The target is an addiction module antidote protein of the HigA family, from Pseudomonadota: MPKTSRSSTITEPGSASAGFGPAIHPGEILREDYLVPLRLTPYALAKRLRVPRTRIERLAAGRTSVTADTALRLARFFGTTPQFWMNMQASHDLAVAAAATKEELEAIRALEQAA

The starting antibody Fv, with heavy (H:) and light (L:) chains each numbered sequentially: VH: EVQLVESGGGLVQPGGSLRLSCAASGFTFSDYLMNWVRQAPGKGLEWVGEIEYDNNIDTTHYAESVKGRFTISRDDSKNSLYLQMNSLKTEDTAVYYCARDSYPLFTFNPPDYDLHPWGQGTTVTVSS VL: DIVMTQTPLSLSVTPGQPASISCKSSQSLEILGSIQELNWVLQKPGQSPQRLIYEGSNRDSGVPDRFSGSGSGTDFTLKISRVEAEDVGVYYCMQDKNDWTFGQGTKLEIK

Predicted starting complex, target first:
Amino acid sequence: MPKTSRSSTITEPGSASAGFGPAIHPGEILREDYLVPLRLTPYALAKRLRVPRTRIERLAAGRTSVTADTALRLARFFGTTPQFWMNMQASHDLAVAAAATKEELEAIRALEQAA
Amino acid sequence: EVQLVESGGGLVQPGGSLRLSCAASGFTFSDYLMNWVRQAPGKGLEWVGEIEYDNNIDTTHYAESVKGRFTISRDDSKNSLYLQMNSLKTEDTAVYYCARDSYPLFTFNPPDYDLHPWGQGTTVTVSS
Amino acid sequence: DIVMTQTPLSLSVTPGQPASISCKSSQSLEILGSIQELNWVLQKPGQSPQRLIYEGSNRDSGVPDRFSGSGSGTDFTLKISRVEAEDVGVYYCMQDKNDWTFGQGTKLEIK
Repeated sequence: MPKTSRSSTITEPGSASAGFGPAIHPGEILREDYLVPLRLTPYALAKRLRVPRTRIERLAAGRTSVTADTALRLARFFGTTPQFWMNMQASHDLAVAAAATKEELEAIRALEQAA
Repeated sequence: EVQLVESGGGLVQPGGSLRLSCAASGFTFSDYLMNWVRQAPGKGLEWVGEIEYDNNIDTTHYAESVKGRFTISRDDSKNSLYLQMNSLKTEDTAVYYCARDSYPLFTFNPPDYDLHPWGQGTTVTVSS
Repeated sequence: DIVMTQTPLSLSVTPGQPASISCKSSQSLEILGSIQELNWVLQKPGQSPQRLIYEGSNRDSGVPDRFSGSGSGTDFTLKISRVEAEDVGVYYCMQDKNDWTFGQGTKLEIK
């Protein structure tokens, strides 16, 4: 199983911890931890995954989210779990949203225990 | 037996249009990326473009020299590949080949013997 | 774009003698730590192109043992150990790491 280099708080895909760490896009992990070290172009990877080249290009550039279909294909090819990719996307989305709406979220009063 | 047969070539004036076809047989056509390659008289091979597994705009890619003028499509139910050529120029004069990419998608097994077949070509002449 | 440069552009060889063709790419063609996205294609006179070598060194089915491909990264070589009359034609290297790009071709002739 490939080692993740950007998710320092995750020792295994699917063990995501609470909180909002850095907003690391899964495409950055794909590019920096897989494509670059393996010398894969998005073209070469897309051919092996049987997906449009632009899907991999956009994902690797951080312009689109990883979908379940892409996560399943990446997991099959690289030997990860699909959850590894999906959890990174979820963590990224939460980090970005939390930073963008921090004051609005803090204005929401927590639900007190109901009777 | 794996076969690719191009057709549709002919004589056309600059600015004209022509549609080439490539009939495939002997393999599971839908499993392969397909390419068009051309060869001008007395010159080397030049890649024209590719189409992946469907007709989505995201699955076609073109050489800069033909981008915007040529469109690649496929019909997997007819095992056929197409090249629509518009706004033709004299430099588009060539023999046009269809060629299968070497990477089948369902190769969980013995891939060492992939064929890389090319058709026999169809001649396009663009002249006034 | 990945540029492919072949040398020589023409070869005249006595039958039975070896031949060697060099191909250089503007970028490394290696993927996955070992696979070379480099092919050799032969176009015999009056015929369509046919692939001889894929992934740098693997012969296609039916290609004689006298053809061998070698090299890695940016430098590749096609060798024919003993040239035969049927080997005449134009040899192209082709990369398929990112789209397809052909070298200029090397015309092989018999002396």

Nothing here is measured; every structure and outcome is a prediction.

The first mutant carries L:K97->Y in CDR-L3. Think of it as a predicted upgrade to binding. Like lysine, tyrosine hydrogen-bonds to the backbone of target R39 and holds target T41, but it also lies against R39 and bonds to its side chain. L:S28 and L:E30 gain backbone bonds to the same arginine, which plausibly outweighs a lost bond between H:E50 and target Y43. This mutant becomes the reference, on which further substitutions are made.

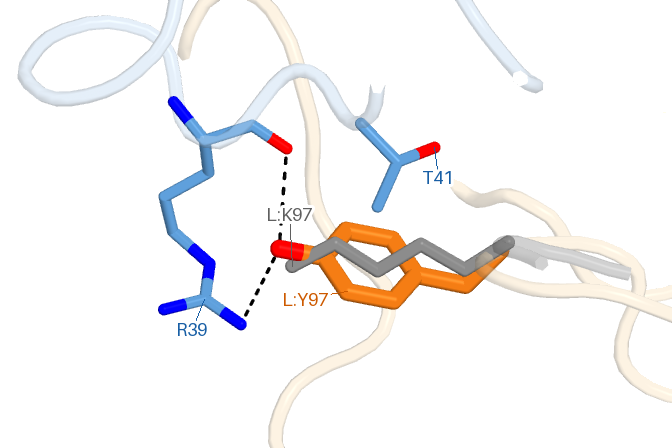
L:K97->Y beside target R39 and T41, with the old side chain gray, the new one orange and target residues blue. Throughout, dashed lines are the polar contacts of just the one model drawn; the discussion ignores those that don't recur across predictions.

Next come H:L33->Q, H:E52->D and H:D114->Y, one in each heavy-chain CDR. Our model estimates that together they boost binding, and all are kept. H:Q33 grazes target Y43, where leucine had no stable partner. The shorter H:D52 stops packing against target R53 but retains its bond to that backbone and its contact with target P52. Neither residue at H:114 steadily touches the target. Elsewhere, H:L105 and H:F108 reach target P52 and R73, respectively. No single substitution can claim the gain.

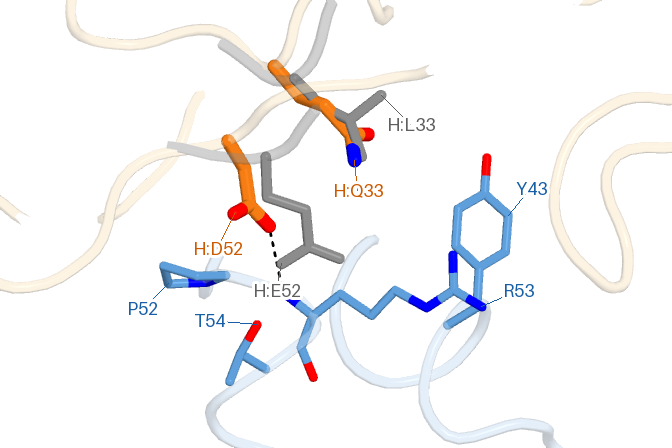
H:E52->D and H:L33->Q near target Y43, P52, R53 and T54.

For L:E37->H in CDR-L1, the predicted effect on binding is strongly unfavorable. Glutamate forms a salt bridge with target R48, which a mostly neutral histidine is unlikely to replace. The mutant cannot be placed reliably on the target, so its contacts are unknown. The reference stands.

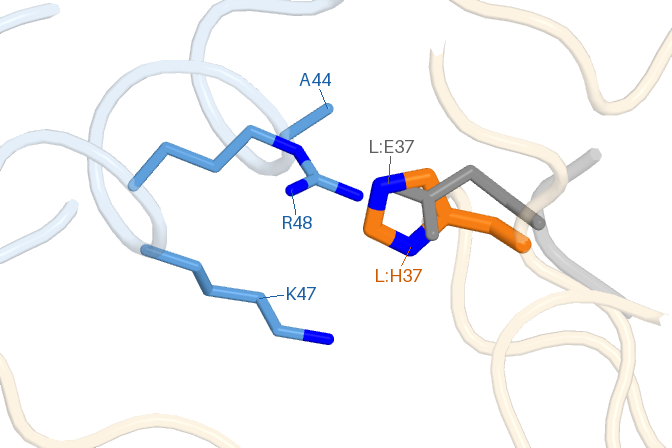
L:E37->H laid onto the reference pose, with target A44, K47 and R48.

Think of the combination H:D52->L, L:Y97->F and L:D99->E as a large predicted downgrade. No dependable complex emerges. Leucine removes a carboxylate that bonds to the backbone of target R53, phenylalanine removes a hydroxyl near target R39, and glutamate lengthens an acid paired with R53. Lost hydrogen bonds are a plausible cause, but this mutant cannot apportion the blame.

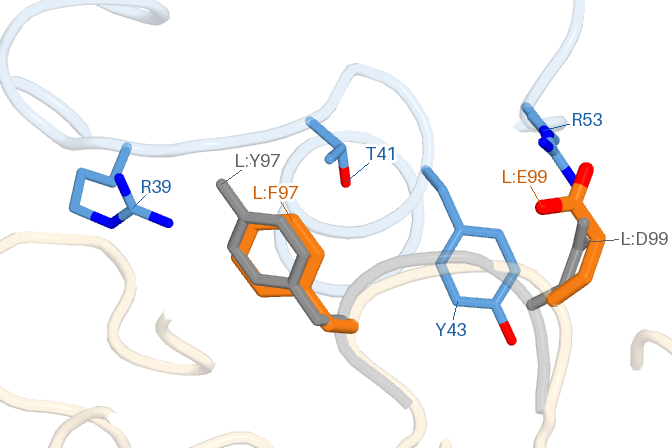
L:Y97->F and L:D99->E laid onto the reference pose, with target R39, T41, Y43 and R53.

With L:I31->Q in CDR-L1, our model estimates that binding diminishes sharply. Isoleucine rests against target L40 and R48. The mutant's placement is uncertain, but a polar amide probably suits the leucine and the arginine's hydrocarbon stem less well than a branched, nonpolar side chain does.

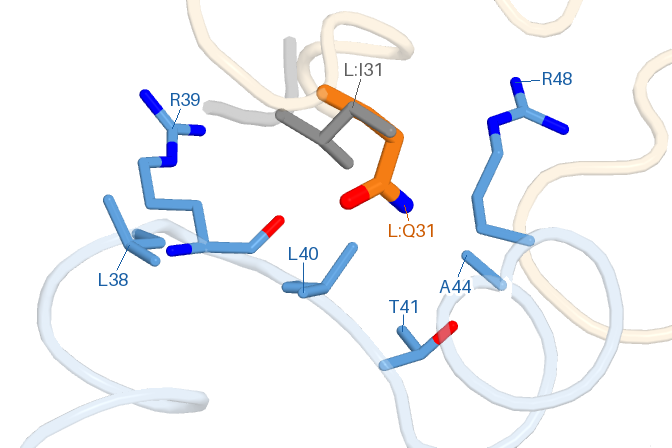
L:I31->Q among target L38, R39, L40, T41, A44 and R48.

For H:D54->E in CDR-H2, the computed effect on binding is essentially null. Both acids touch target P52, and the longer one adds a salt bridge to target R55. H:F106 and L:E37 gain contacts with target V51 and K47, while H:F108 leaves target R73. The new ion pairs may barely repay the cost of shedding water. Aspartate stays.

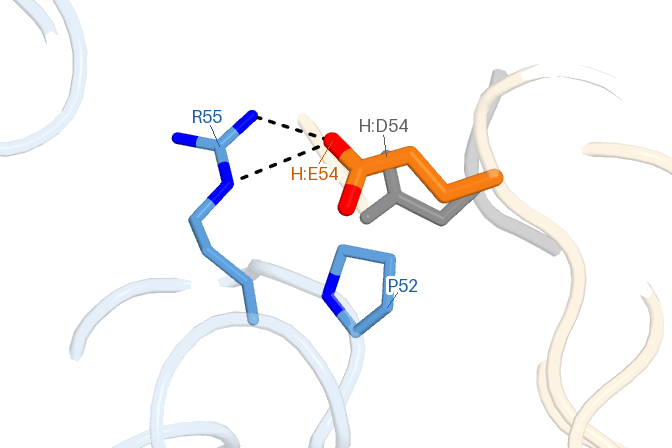
H:D54->E beside target P52 and R55.

Think of L:D99->E, alone in CDR-L3, as about neutral for predicted binding. Glutamate preserves the salt bridge to target R53 and packs against both R53 and target Y43, while H:H61 gains a bond to R53. Heavy-chain packing against target R50, T54 and R73 is lost, perhaps cancelling the benefit. The reference is unchanged.

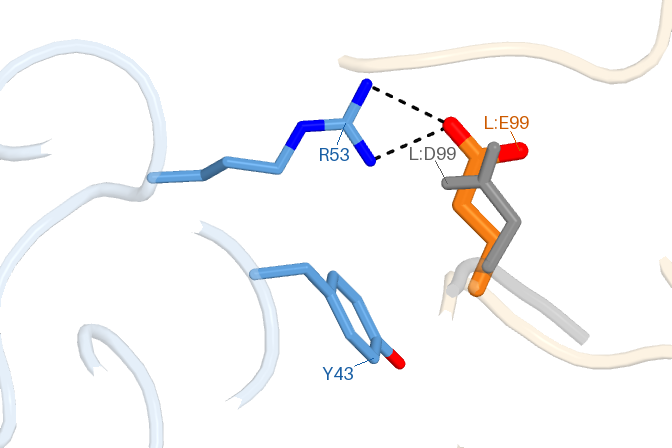
L:D99->E beside target Y43 and R53.

Another mutant joins H:P111->K and H:Y113->D in CDR-H3 with the reversion L:Y97->K. Our model estimates that this greatly diminishes binding. H:D113 forms a salt bridge with target R50, where tyrosine had no lasting contact, but H:K111 gives up the proline's packing against that arginine. Target R39 loses its side-chain bond to L:97 and its bonds to L:S28 and L:E30. The reversion probably contributes, though its share is not isolated.

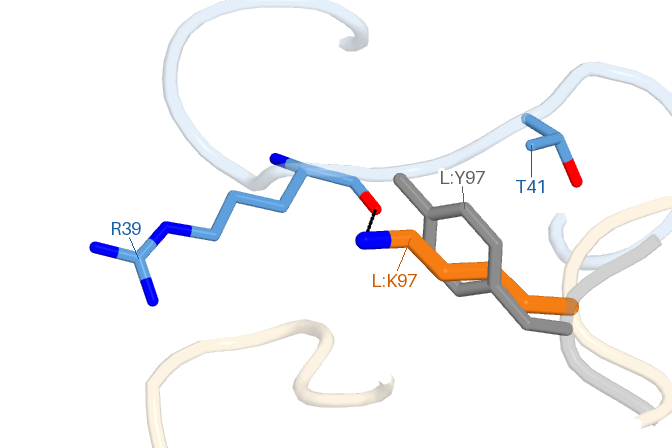
L:Y97->K beside target R39 and T41.

For H:Q33->L, L:E37->Q and L:D99->P together, the predicted effect is very unfavorable, with no trustworthy pose. The reference's H:Q33 only brushes target Y43, whereas the two acids pair with target R48 and R53. Removing those charges may matter, as may proline's restriction of the CDR-L3 backbone, but the causes cannot be separated.

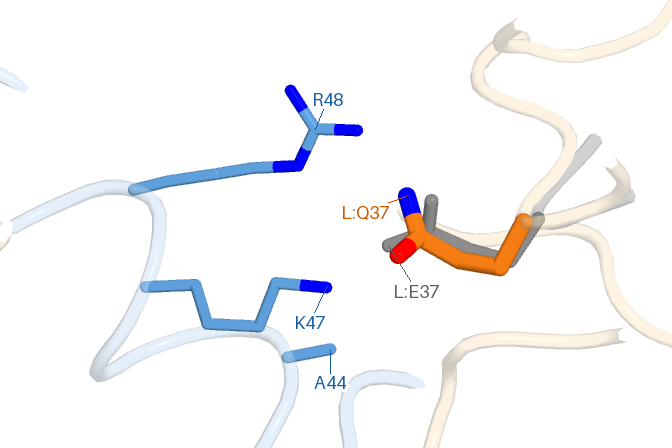
L:E37->Q laid onto the reference pose, with target A44, K47 and R48.

Think of H:Y103->H, H:F108->W and L:Y97->G jointly as a steep downgrade to modelled binding. In the reference, H:Y103 lies against target K47 and R50, H:F108 against target R73, and L:Y97 against target R39 and T41. The mutant resizes two rings and deletes the third, which could spoil the fit of both CDR3 loops. Its own geometry is too uncertain to interpret.

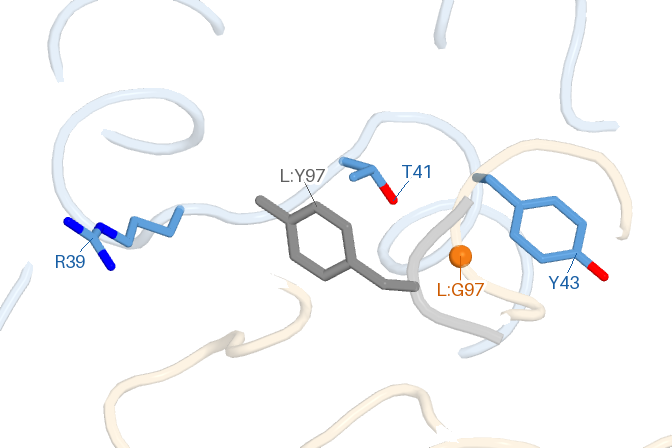
L:Y97->G near target R39, T41 and Y43.

Our model estimates that L:D99->S boosts binding, and this mutant becomes the reference. Serine replaces the salt bridge to target R53 with a hydrogen bond, while H:F108 and L:I31 lose their packing against target R73 and R48. These contacts do not explain the gain. Possibly a small neutral hydroxyl costs less to bury here than either acid.

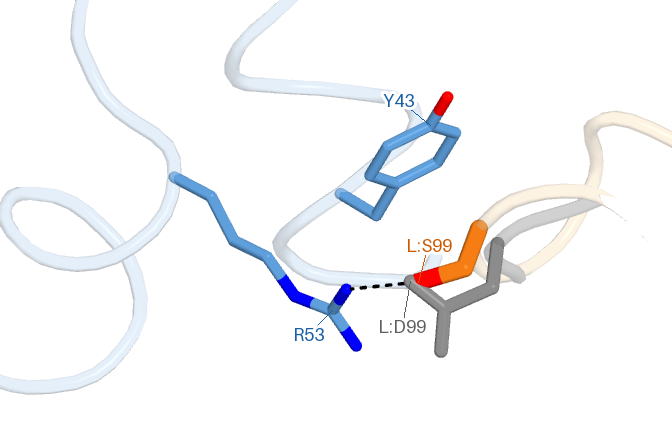
L:D99->S beside target Y43 and R53.

For L:Y97->F alone, the computed effect is strongly unfavorable. Phenylalanine preserves the packing against target R39 and T41, and its main chain still bonds to T41, but the hydrogen bond to the R39 backbone disappears. Because the two side chains differ only by a hydroxyl, that polar anchor appears to matter greatly. Tyrosine stays.

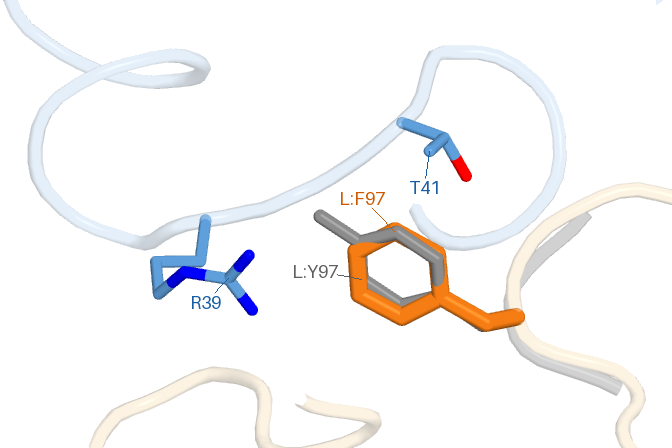
L:Y97->F beside target R39 and T41.

Think of L:L32->F in CDR-L1 as a predicted downgrade. Either residue makes a backbone-to-backbone bond with target L38 and nestles against target L38, L40 and F77. The mutant even adds contacts from H:F108 to target R73 and from L:I35 to target R48, so no lost interaction accounts for the result. The rigid ring may simply fit this hydrophobic patch less comfortably.

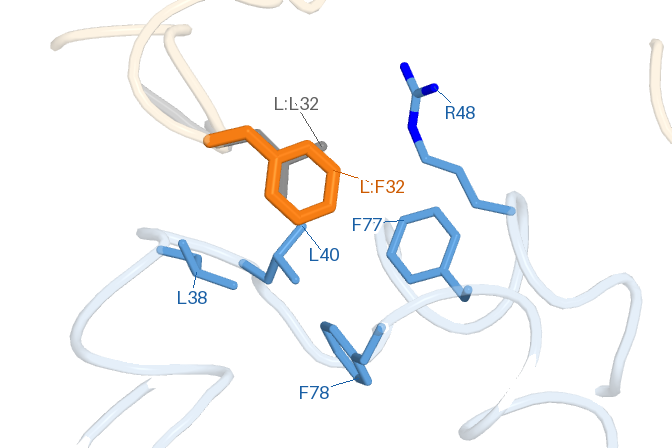
L:L32->F among target L38, L40, R48, F77 and F78.

With L:E55->R in CDR-L2, our model estimates that binding falls steeply. Glutamate pairs with target R48, whereas arginine finds no stable partner. The antibody shifts, breaking the salt bridge from L:D96 to target K47 and the packing of H:H61 against target R53. Repulsion from the basic K47 and R48 is the likely cause.

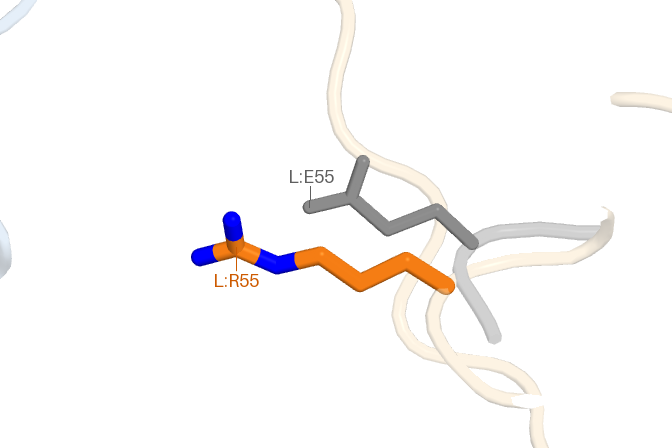
L:E55->R with the reference laid onto the mutant's pose, and no target residue near enough to draw.

For H:E50->F in CDR-H2, the predicted effect is favorable, and the substitution joins the reference. A salt bridge to target R53 gives way to packing against it, a reasonable exchange because aromatic rings suit arginine's flat guanidinium group and hydrocarbon stem. Neighboring contacts may also help: H:Q33 now bonds to the R53 backbone, H:T59 bonds to target R58, and H:D101 meets target Y43.

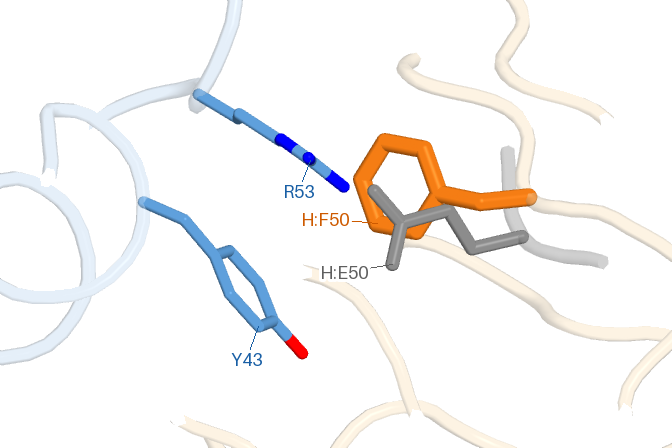
H:E50->F beside target Y43 and R53.

Think of H:Y103->A in CDR-H3 as a downgrade to expected binding. Tyrosine spans target A46, K47 and R50 and bonds to the backbone of target V51, and alanine maintains none of this. H:Q33, H:D52 and H:D54 also lose contacts along target P52 to T54. New contacts with target Y43, V51 and R58 apparently fail to compensate.

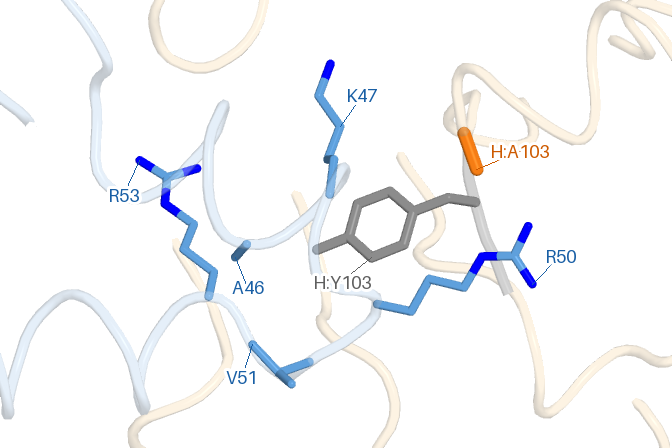
H:Y103->A among target A46, K47, R50, V51 and R53.

The best design overall carries H:L33->Q, H:E50->F, H:E52->D, H:D114->Y, L:K97->Y and L:D99->S. It is predicted to bind far better than the starting antibody, through a confidently modelled interface.

Its sequence is: VH: EVQLVESGGGLVQPGGSLRLSCAASGFTFSDYQMNWVRQAPGKGLEWVGFIDYDNNIDTTHYAESVKGRFTISRDDSKNSLYLQMNSLKTEDTAVYYCARDSYPLFTFNPPDYYLHPWGQGTTVTVSS VL: DIVMTQTPLSLSVTPGQPASISCKSSQSLEILGSIQELNWVLQKPGQSPQRLIYEGSNRDSGVPDRFSGSGSGTDFTLKISRVEAEDVGVYYCMQDYNSWTFGQGTKLEIK

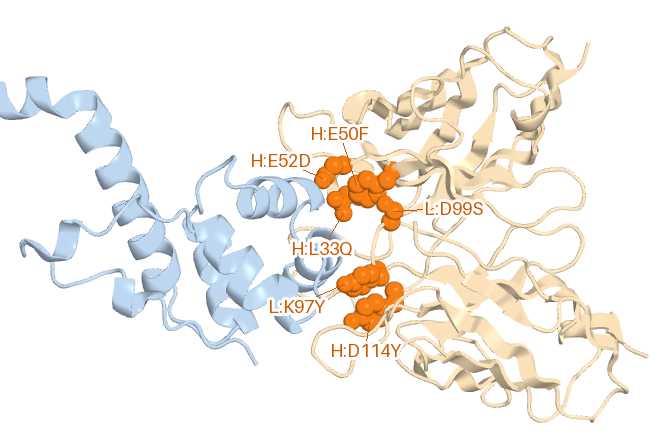
The whole final complex, with the target pale blue, the antibody pale orange and side chains that differ from the start as orange spheres.

The predictions favor a binder that treats this target's basic residues individually. Target K47 and R48, neighbors on a helix, call for acids, supplied by L:E37, L:E55 and L:D96. Target R53 is better served by an aromatic ring at H:50 and a small hydroxyl at L:99 than by acids at those positions. Target R39 and T41 suit tyrosine at L:97, which offers both packing and hydrogen bonding.

Around these anchors, the predictions favor aliphatic side chains at L:31 and L:32 for the patch formed by target L38, L40 and F77, and tyrosine at H:103. H:D52 and H:F106 hold the target stretch from R50 to R55, although neither position is tested alone. The changes to avoid are removing or reversing the negative charge facing target R48, dropping the hydroxyl at L:97, putting an amide at L:31 or a ring at L:32, and truncating H:Y103. An added salt bridge or contact does not by itself promise better predicted binding.